# Antibody Fv mutations against a gammaproteobacterial heavy-metal-associated domain

Target, a heavy-metal-associated domain-containing protein from Gammaproteobacteria: MELGTIKIADMQGDICVAKVNSALSELDGVVSAKASLANKNVAVSFDETVTSLAKLKEAVVASGFKLAVHGEDGNCCGGCGS

Starting Fv: VH: EVQLVESGGGLVQPGGSLRLSCAASGFTISDNHMTWVRQAPGKGLEWVSYIRATSGRSYYADSVKGRFTISRDNSKNTLYLQMNSLRAEDTAVYYCARPSALLSPDGWDVWGQGTLVTVSS VL: DIQMTQSPSSLSASVGDRVTITCQASQDINTFLNWYQQKPGKAPKLLIYDVTRLHTGVPSRFSGSGSGTDFTFTISSLQPEDIATYYCQQVVTTPRTFGQGTKVEIK

Computed backbone of the complex, before any changes:
């Protein structure tokens, strides 16, 4: 069992919290999921022999949310949009 | 008004069976992860069973696994706990509870009043 | 299974006293911890979720802190209506285990 955190760029309001919680808590390998509007993230506990944090990030995106990844990877955002 | 009301408790002999009911009002039971918790007289709280909202997948404490079955009837908005092969150590007040989807999916903010099950010769 | 150990098992204090209850998890539970109050003959009541967040309608004299394995629940000024047994609960994994409870009484 592993603990992970997924940062979410566009979580707004309590309906988004409930949607993220529901989407993750029903997935294979997820033991518990706790979305936080204040922190704009979801803390997850999961069975790493069944799933992975990468798969859980895909599920968050599939639920219609964007991940908060730009501050981590670098500098090409201006070049990507032009 | 959100409410849970348990029923079906009573006196039963060892090896017997009992079905507990938990009637929900003010919310839809199938939209919520639902749980059973028990408390032996004078003792602490013990988690018994859990059913996931959408998948309906069920989980059990080791002490009841293979003997108890959690289920629901969405047409009656009711949660059940089927208890078979009852033992003296199953004597307890049984509560059903619901987590809040808005706060934390595992913060159980709605509880029933409990129903007493006594397993005795 | 994750065991939750509360200290003390019981305590007696005067109205207005600061009361502190600790809860220790047998392994890292991050912040997946709740606190419940149970008055005699009644169902448990959620007081605090996610370690520090007060549930709706819970008086501000109740508070919680901690992370990882060590958690603290505090009543800043004990009131007569706070006579109850208090339970911590981890919700990081199944089974969702409770502490053994702490009985709080008024002297």
């Amino acid at each position: 069992m592993e603990l992970g955190t997924i940062k979410i760029a566009d979580m707004q309001g309590d309906i988004c919290v409930a949607k993220v919680n529901s989407a993750l808590s029903e997935l294979d390998g997820v033991v518990s999921a706790k979305a936080s509007l204040a922190n704009k993230n979801v803390a997850v506990s999961f069975d790493e022999t069944v799933t992975s944090l990468a798969k859980l990030k895909e599920a968050v995106v599939a639920s219609g949310f964007k991940l908060a990844v730009h501050g981590e990877d670098g500098n090409c955002c201006g070049g990507c949009g032009s | 008004e959100v409410q849970l009301v348990e029923s079906g408790g009573g006196l039963v002999q060892p090896g017997g069976s009992l079905r507990l009911s938990c009637a929900a009002s003010g919310f839809t039971i199938s939209d919520n992860h639902m749980t059973w918790v028990r408390q032996a007289p004078g003792k602490g709280l013990e988690w018994v069973s859990y059913i996931r909202a959408t998948s309906g997948r069920s989980y059990y404490a080791d002490s009841v696994k293979g003997r108890f079955t959690i289920s629901r009837d969405n047409s009656k908005n009711t949660l059940y706990l089927q208890m078979n092969s009852l033992r003296a150590e199953d004597t307890a007040v049984y509560y059903c509870a619901r987590p809040s989807a808005l706060l934390s999916p595992d913060g159980w903010d709605v509880w029933g009043q409990g129903t007493l099950v006594t397993v005795s010769s | 299974d994750i065991q939750m150990t509360q200290s003390p098992s019981s305590l007696s204090a005067s109205v207005g006293d600061r009361v502190t209850i600790t809860c220790q998890a047998s392994q890292d539970i991050n912040t997946f911890l709740n606190w419940y109050q149970q008055k005699p003959g009644k169902a448990p009541k959620l007081l605090i979720y996610d370690v520090t967040r007060l549930h709706t309608g819970v008086p501000s004299r109740f508070s919680g802190s901690g992370s990882g394995t060590d958690f603290t629940f505090t009543i800043s000024s004990l009131q007569p209506e706070d006579i109850a047994t208090y339970y911590c609960q981890q919700v990081v994994t199944t089974p969702r285990t409770f502490g053994q409870g702490t009985k709080v009484e008024i002297k």

The site spanned a target helix (Asp14 to Glu26), the following loop and neighbouring strands. VH initially engaged the helix, loop and Ser32, while VL lay against the strands around Ser32, Lys34 and Ser45. Numbering is sequential along each chain, and residues without a VH or VL label belong to the target.

All structures and binding effects described here were computed, and none was measured. Each variant was compared with the parent sequence, meaning the best design at that point.

## VL p.Thr94Arg

This mutation gave a large predicted gain and was carried forward. In CDR-L3, VL Thr94 had only grazed Val31, whereas arginine packed against it and hydrogen-bonded to the Val30 backbone. Its length and donor groups probably suited that exposed backbone. VH Ala101 and VH Ser104 also gained hydrogen bonds to Asn21, and VH Ala101 packed on Ala18, although VH Asp106 lost its bond to Ser32.

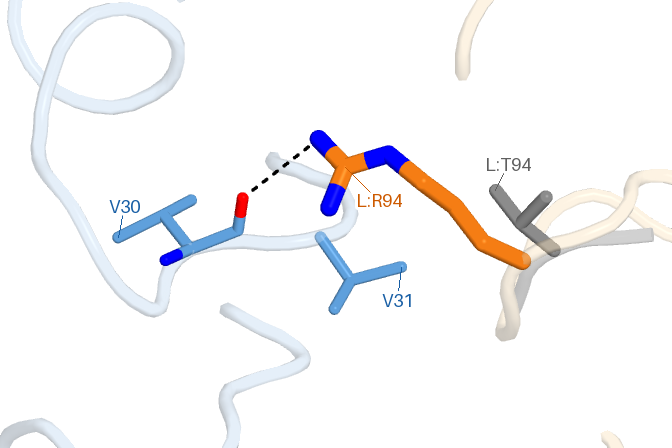
VL p.Thr94Arg near Val30 and Val31, with the old side chain gray, the new one orange and target residues blue. These views use one predicted model apiece and draw its polar contacts as dashes; only those that persist from model to model count as bonds in the text.

## VH p.Ser55Thr

The variant ranked worse than the parent sequence. VH Ser55 in CDR-H2 had lain at the edge of Glu26, and threonine bonded to that residue through its own backbone. However, VH Ala101 no longer packed on Ala18, so the branched side chain may have shifted the fit elsewhere.

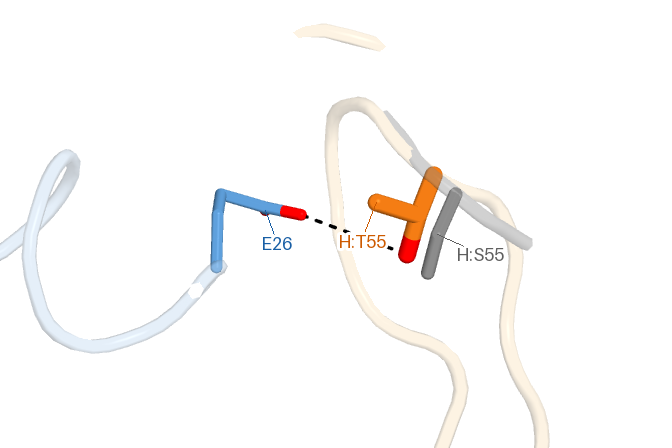
VH p.Ser55Thr beside Glu26.

## VL p.Asp50Tyr

Predicted affinity was much lower with tyrosine at this CDR-L2 position. VL Asp50 had packed on Lys34 and formed a salt bridge with it. Tyrosine kept the packing and bonded to the Ala33 backbone, but could not pair with the charge. That probably contributed, as did the loss of VH Ala101 and VH Ser104 contacts with the helix.

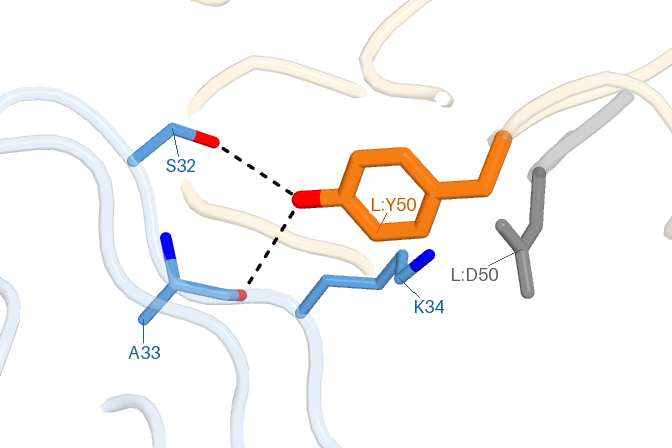
VL p.Asp50Tyr with Ser32, Ala33 and Lys34.

## VH p.Leu102Tyr

Predicted binding was essentially unchanged, and the parent sequence was kept. VH Leu102 in CDR-H3 had packed on Asp14, and tyrosine covered both Asp14 and Ala18. The helix surface apparently had room for the ring without rewarding it.

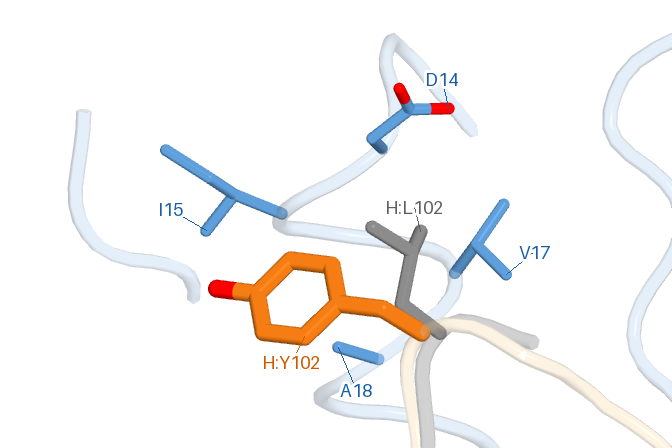
VH p.Leu102Tyr with Asp14, Ile15, Val17 and Ala18.

## VH p.Pro105Gly

A large predicted loss followed this CDR-H3 mutation. Proline had packed against Lys34, while glycine only brushed Ala33 and Lys34. VH Ala101 lost its packing on Ala18 and VH Ser104 its bond to Asn21, suggesting that the rigid proline also held the loop in shape.

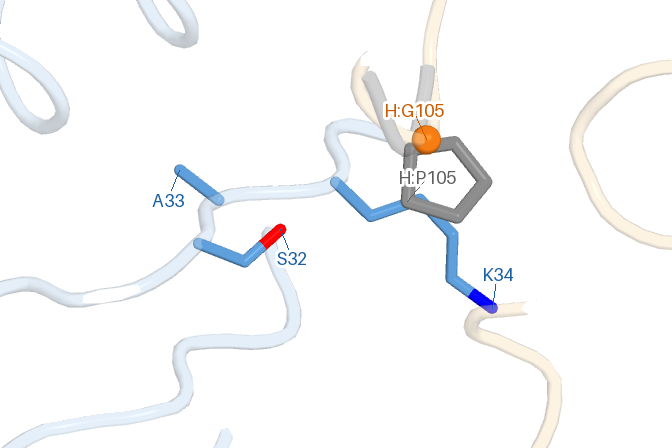
VH p.Pro105Gly with Ser32, Ala33 and Lys34.

## VH p.Pro105Val

Valine at the same position was predicted to bind far more weakly than the parent sequence. It kept no stable target contact in place of proline's packing on Lys34, and VH Thr54, VH Ala101 and VH Leu102 lost packing on the helix. A similarly sized hydrophobic group thus seemed no substitute for the ring's backbone constraint.

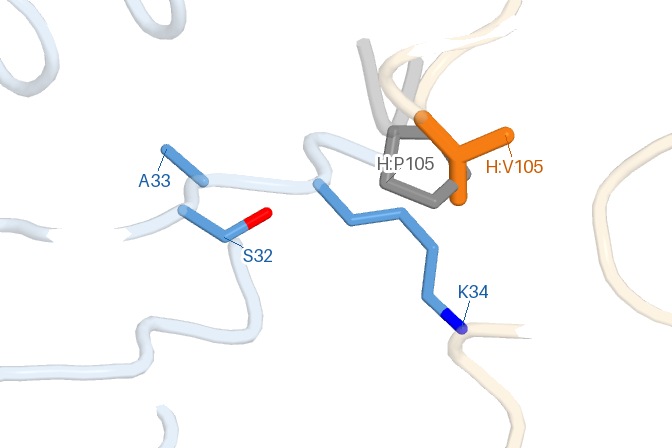
VH p.Pro105Val with Ser32, Ala33 and Lys34.

## VL p.Val91Gln

This variant ranked far worse. Both residues bonded to Ser32 through the CDR-L3 backbone, so the glutamine amide added no target contact. VL Asn30 lost packing on Leu3 and VH Ala101 on Ala18, while VL Phe32 reached Val44 and VH Ser55 bonded to Glu26. The longer polar side chain may have disturbed the fit, though these mixed changes hardly explained so large an effect.

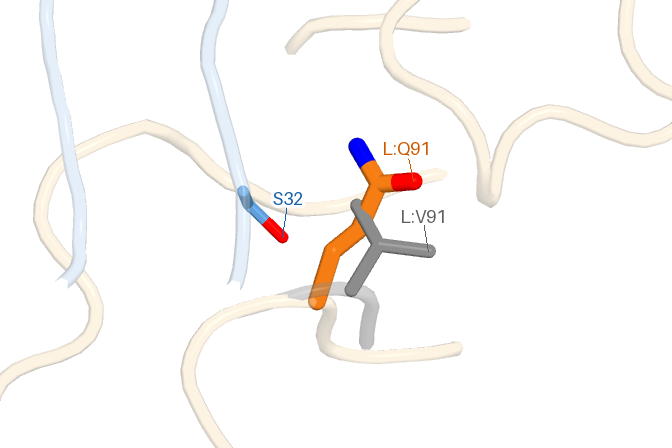
VL p.Val91Gln beside Ser32.

## VL p.Arg53Pro

Proline here in CDR-L2 was expected to hurt binding and was not kept. Neither residue made a lasting target contact. Elsewhere, VH Ala101 lost its hold on Ala18 and Asn21, and VH Thr54 its packing on Glu26, while other contacts formed. Any effect was presumably indirect, perhaps through proline's restriction of the backbone.

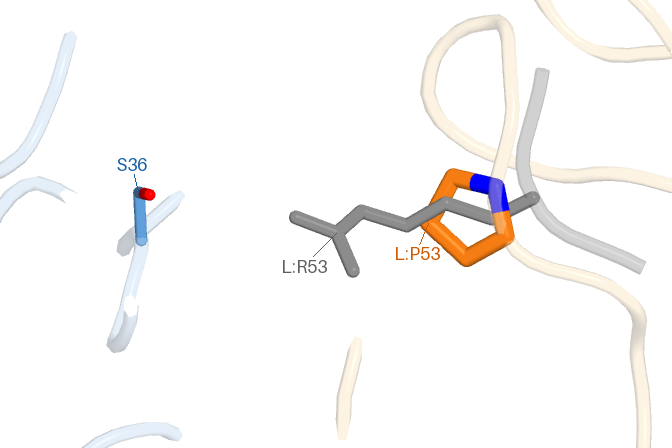
VL p.Arg53Pro near Ser36.

## VH p.Ala101Asn

The variant was predicted to bind more tightly and became the parent sequence. VH Ala101 in CDR-H3 had packed on Ala18 and bonded through its backbone to Asn21. Asparagine kept that bond, packed on Asn21 and Ser22 instead, and hydrogen-bonded to Ser22. A small amide plausibly matched this polar stretch of helix better than a methyl group.

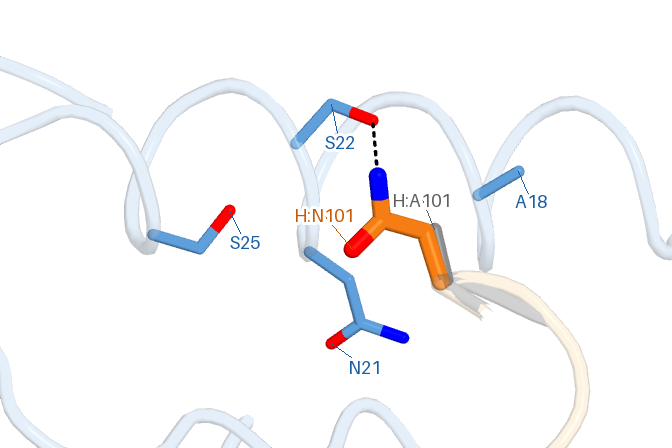
VH p.Ala101Asn with Ala18, Asn21, Ser22 and Ser25.

## VH p.Pro105Gly

Retested alongside VH Asn101, glycine again gave much lower predicted affinity. Packing on Lys34 dwindled to a glancing contact, and VH His33, VH Asn101 and VH Leu102 lost packing on Ser25, Asn21 and Val17, respectively. This again pointed to a role for proline in shaping the loop.

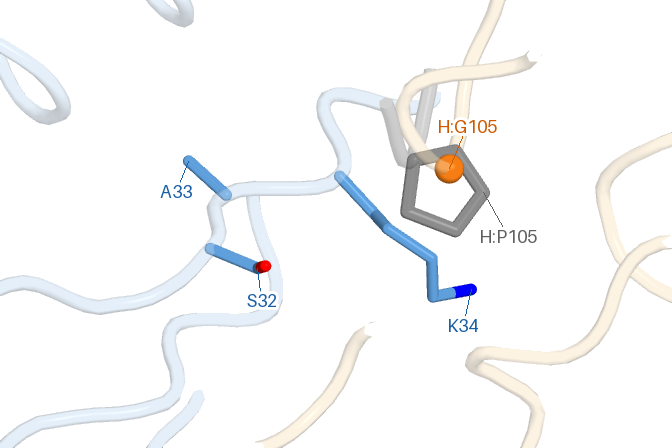
VH p.Pro105Gly with Ser32, Ala33 and Lys34.

## VH p.Ser104Ala

Removing this CDR-H3 hydroxyl produced a predicted loss. Serine had hydrogen-bonded to Asn21 and the Ala35 backbone while packing on Lys34, thereby linking helix and strand. Alanine merely skimmed Asn21. With no contact changes elsewhere, the missing polar bridge was the likely cause.

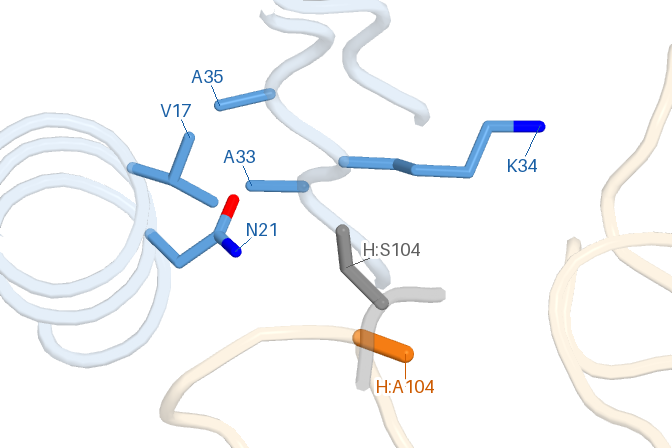
VH p.Ser104Ala with Val17, Asn21, Ala33, Lys34 and Ala35.

## VH p.Leu102Tyr

In the parent sequence carrying VH Asn101, tyrosine ranked worse. Leucine had packed on Asp14 and Val17, but tyrosine rested only on Ala18. VH Asn101 also lost packing on Asn21, and VH His33 on Ser25. Since this mutation had been neutral beside VH Ala101, room for the ring may have depended on its neighbour.

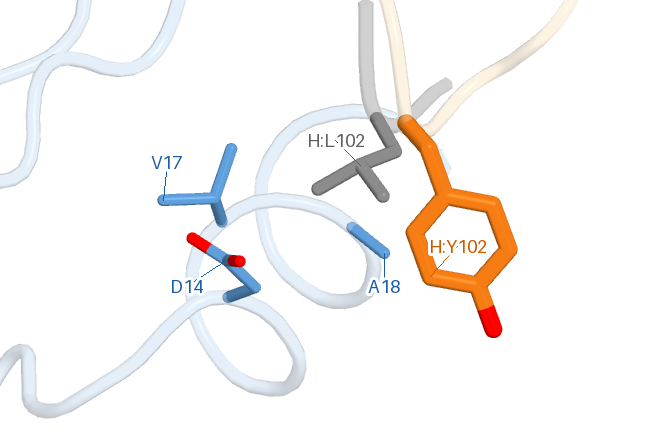
VH p.Leu102Tyr with Asp14, Val17 and Ala18.

## VH p.Asp106Glu

Predicted affinity was higher, and this CDR-H3 mutation joined the parent sequence. Neither acid contacted the target consistently. VH Arg52 gained a bond to the Ser25 backbone and VH Ser55 one to Glu26, but the VH Arg52 salt bridge to Asp28 disappeared, as did some helix packing. These trades did not clearly explain the improvement.

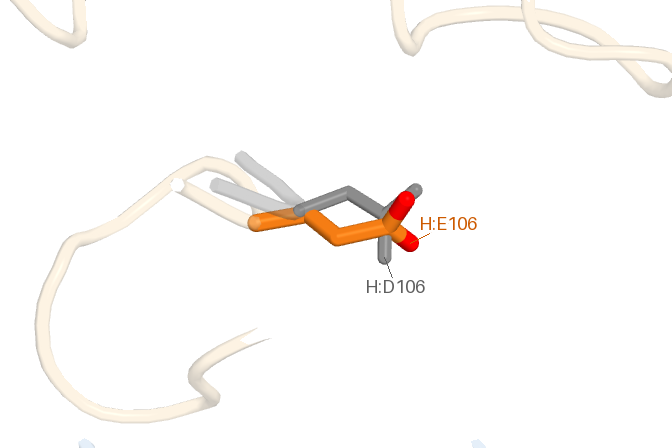
VH p.Asp106Glu, with no target residue close enough to be drawn.

## VL p.Arg94Gly

Glycine caused a large predicted loss. It gave up arginine's bond to the Val30 backbone and its packing on Val31, leaving only faint contact with Met1 and Val31. VH Ala53, VH Thr54 and VH Ser55 also lost backbone bonds to Glu26. Together with the threonine comparison, this suggested that arginine's reach helped anchor the wider interface.

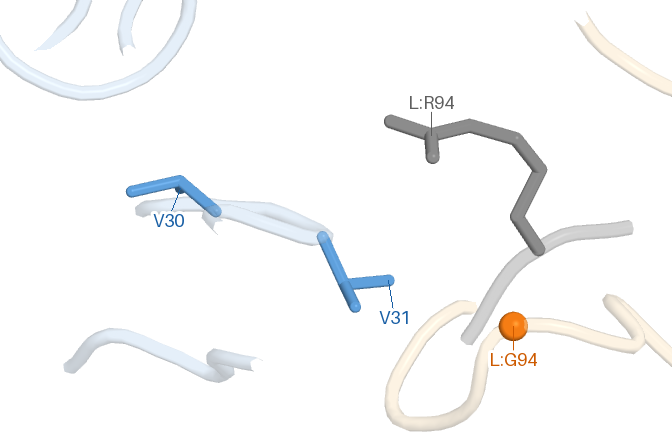
VL p.Arg94Gly near Val30 and Val31.

## VL p.Asn30His

This CDR-L1 variant ranked about level with the parent sequence, which was retained. Asparagine and histidine both packed on Leu3, and nothing changed elsewhere. The contact apparently accepted either polar side chain.

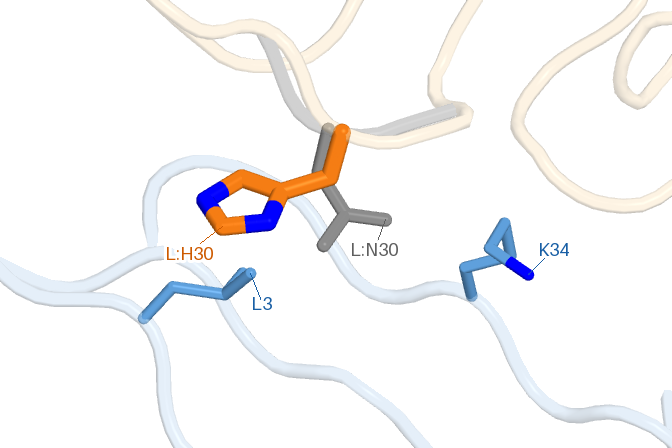
VL p.Asn30His with Leu3 and Lys34.

## Final design

The best design combined VL p.Thr94Arg + VH p.Ala101Asn + VH p.Asp106Glu. It ranked far better than the starting Fv, and its interface was predicted with confidence.

Final Fv: VH: EVQLVESGGGLVQPGGSLRLSCAASGFTISDNHMTWVRQAPGKGLEWVSYIRATSGRSYYADSVKGRFTISRDNSKNTLYLQMNSLRAEDTAVYYCARPSNLLSPEGWDVWGQGTLVTVSS VL: DIQMTQSPSSLSASVGDRVTITCQASQDINTFLNWYQQKPGKAPKLLIYDVTRLHTGVPSRFSGSGSGTDFTFTISSLQPEDIATYYCQQVVTRPRTFGQGTKVEIK

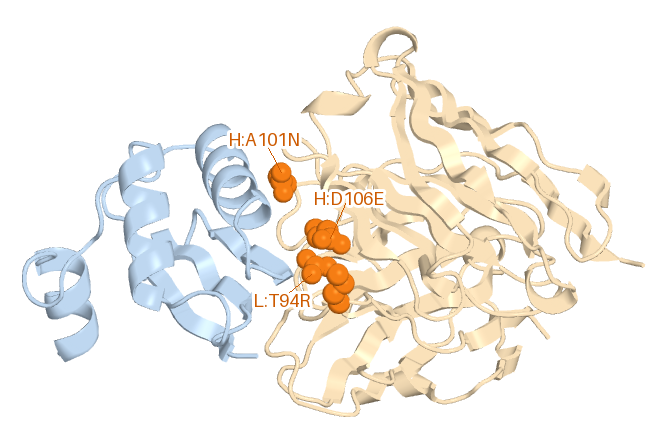
The final complex, with the target pale blue, the binder pale orange and side chains differing from the start as orange spheres.

## What the predictions favored

Along the target's loop and strands, the predictions favored a long hydrogen-bond donor, VL Arg94, at Val30 and Val31, and an acid, VL Asp50, opposite Lys34. Compact VL Val91 was preferred to glutamine beside Ser32. Against the helix, they favored small polar side chains: VH Asn101 at Asn21 and Ser22, and VH Ser104 between Asn21 and Ala35. Rigid VH Pro105 on Lys34 and aliphatic VH Leu102 suited the same loop, and glutamate was preferred at VH 106 for unclear reasons.

VH Arg52 on the backbone between Ser25 and Val30, VH Arg57 on Asp28, VL Phe32 on the strands and VL Arg96 on the Val31 backbone also carried the modelled interface, but were never varied.

The predictions argued against short residues at VL 94, replacing VH Pro105, removing the VH Ser104 hydroxyl, and swapping the VL Asp50 charge for tyrosine. Threonine at VH 55, proline at VL 53, and tyrosine at VH 102 beside VH Asn101 were also disfavored. A new local contact was no assurance of a predicted gain, particularly when CDR-H3 lost its fit on the helix.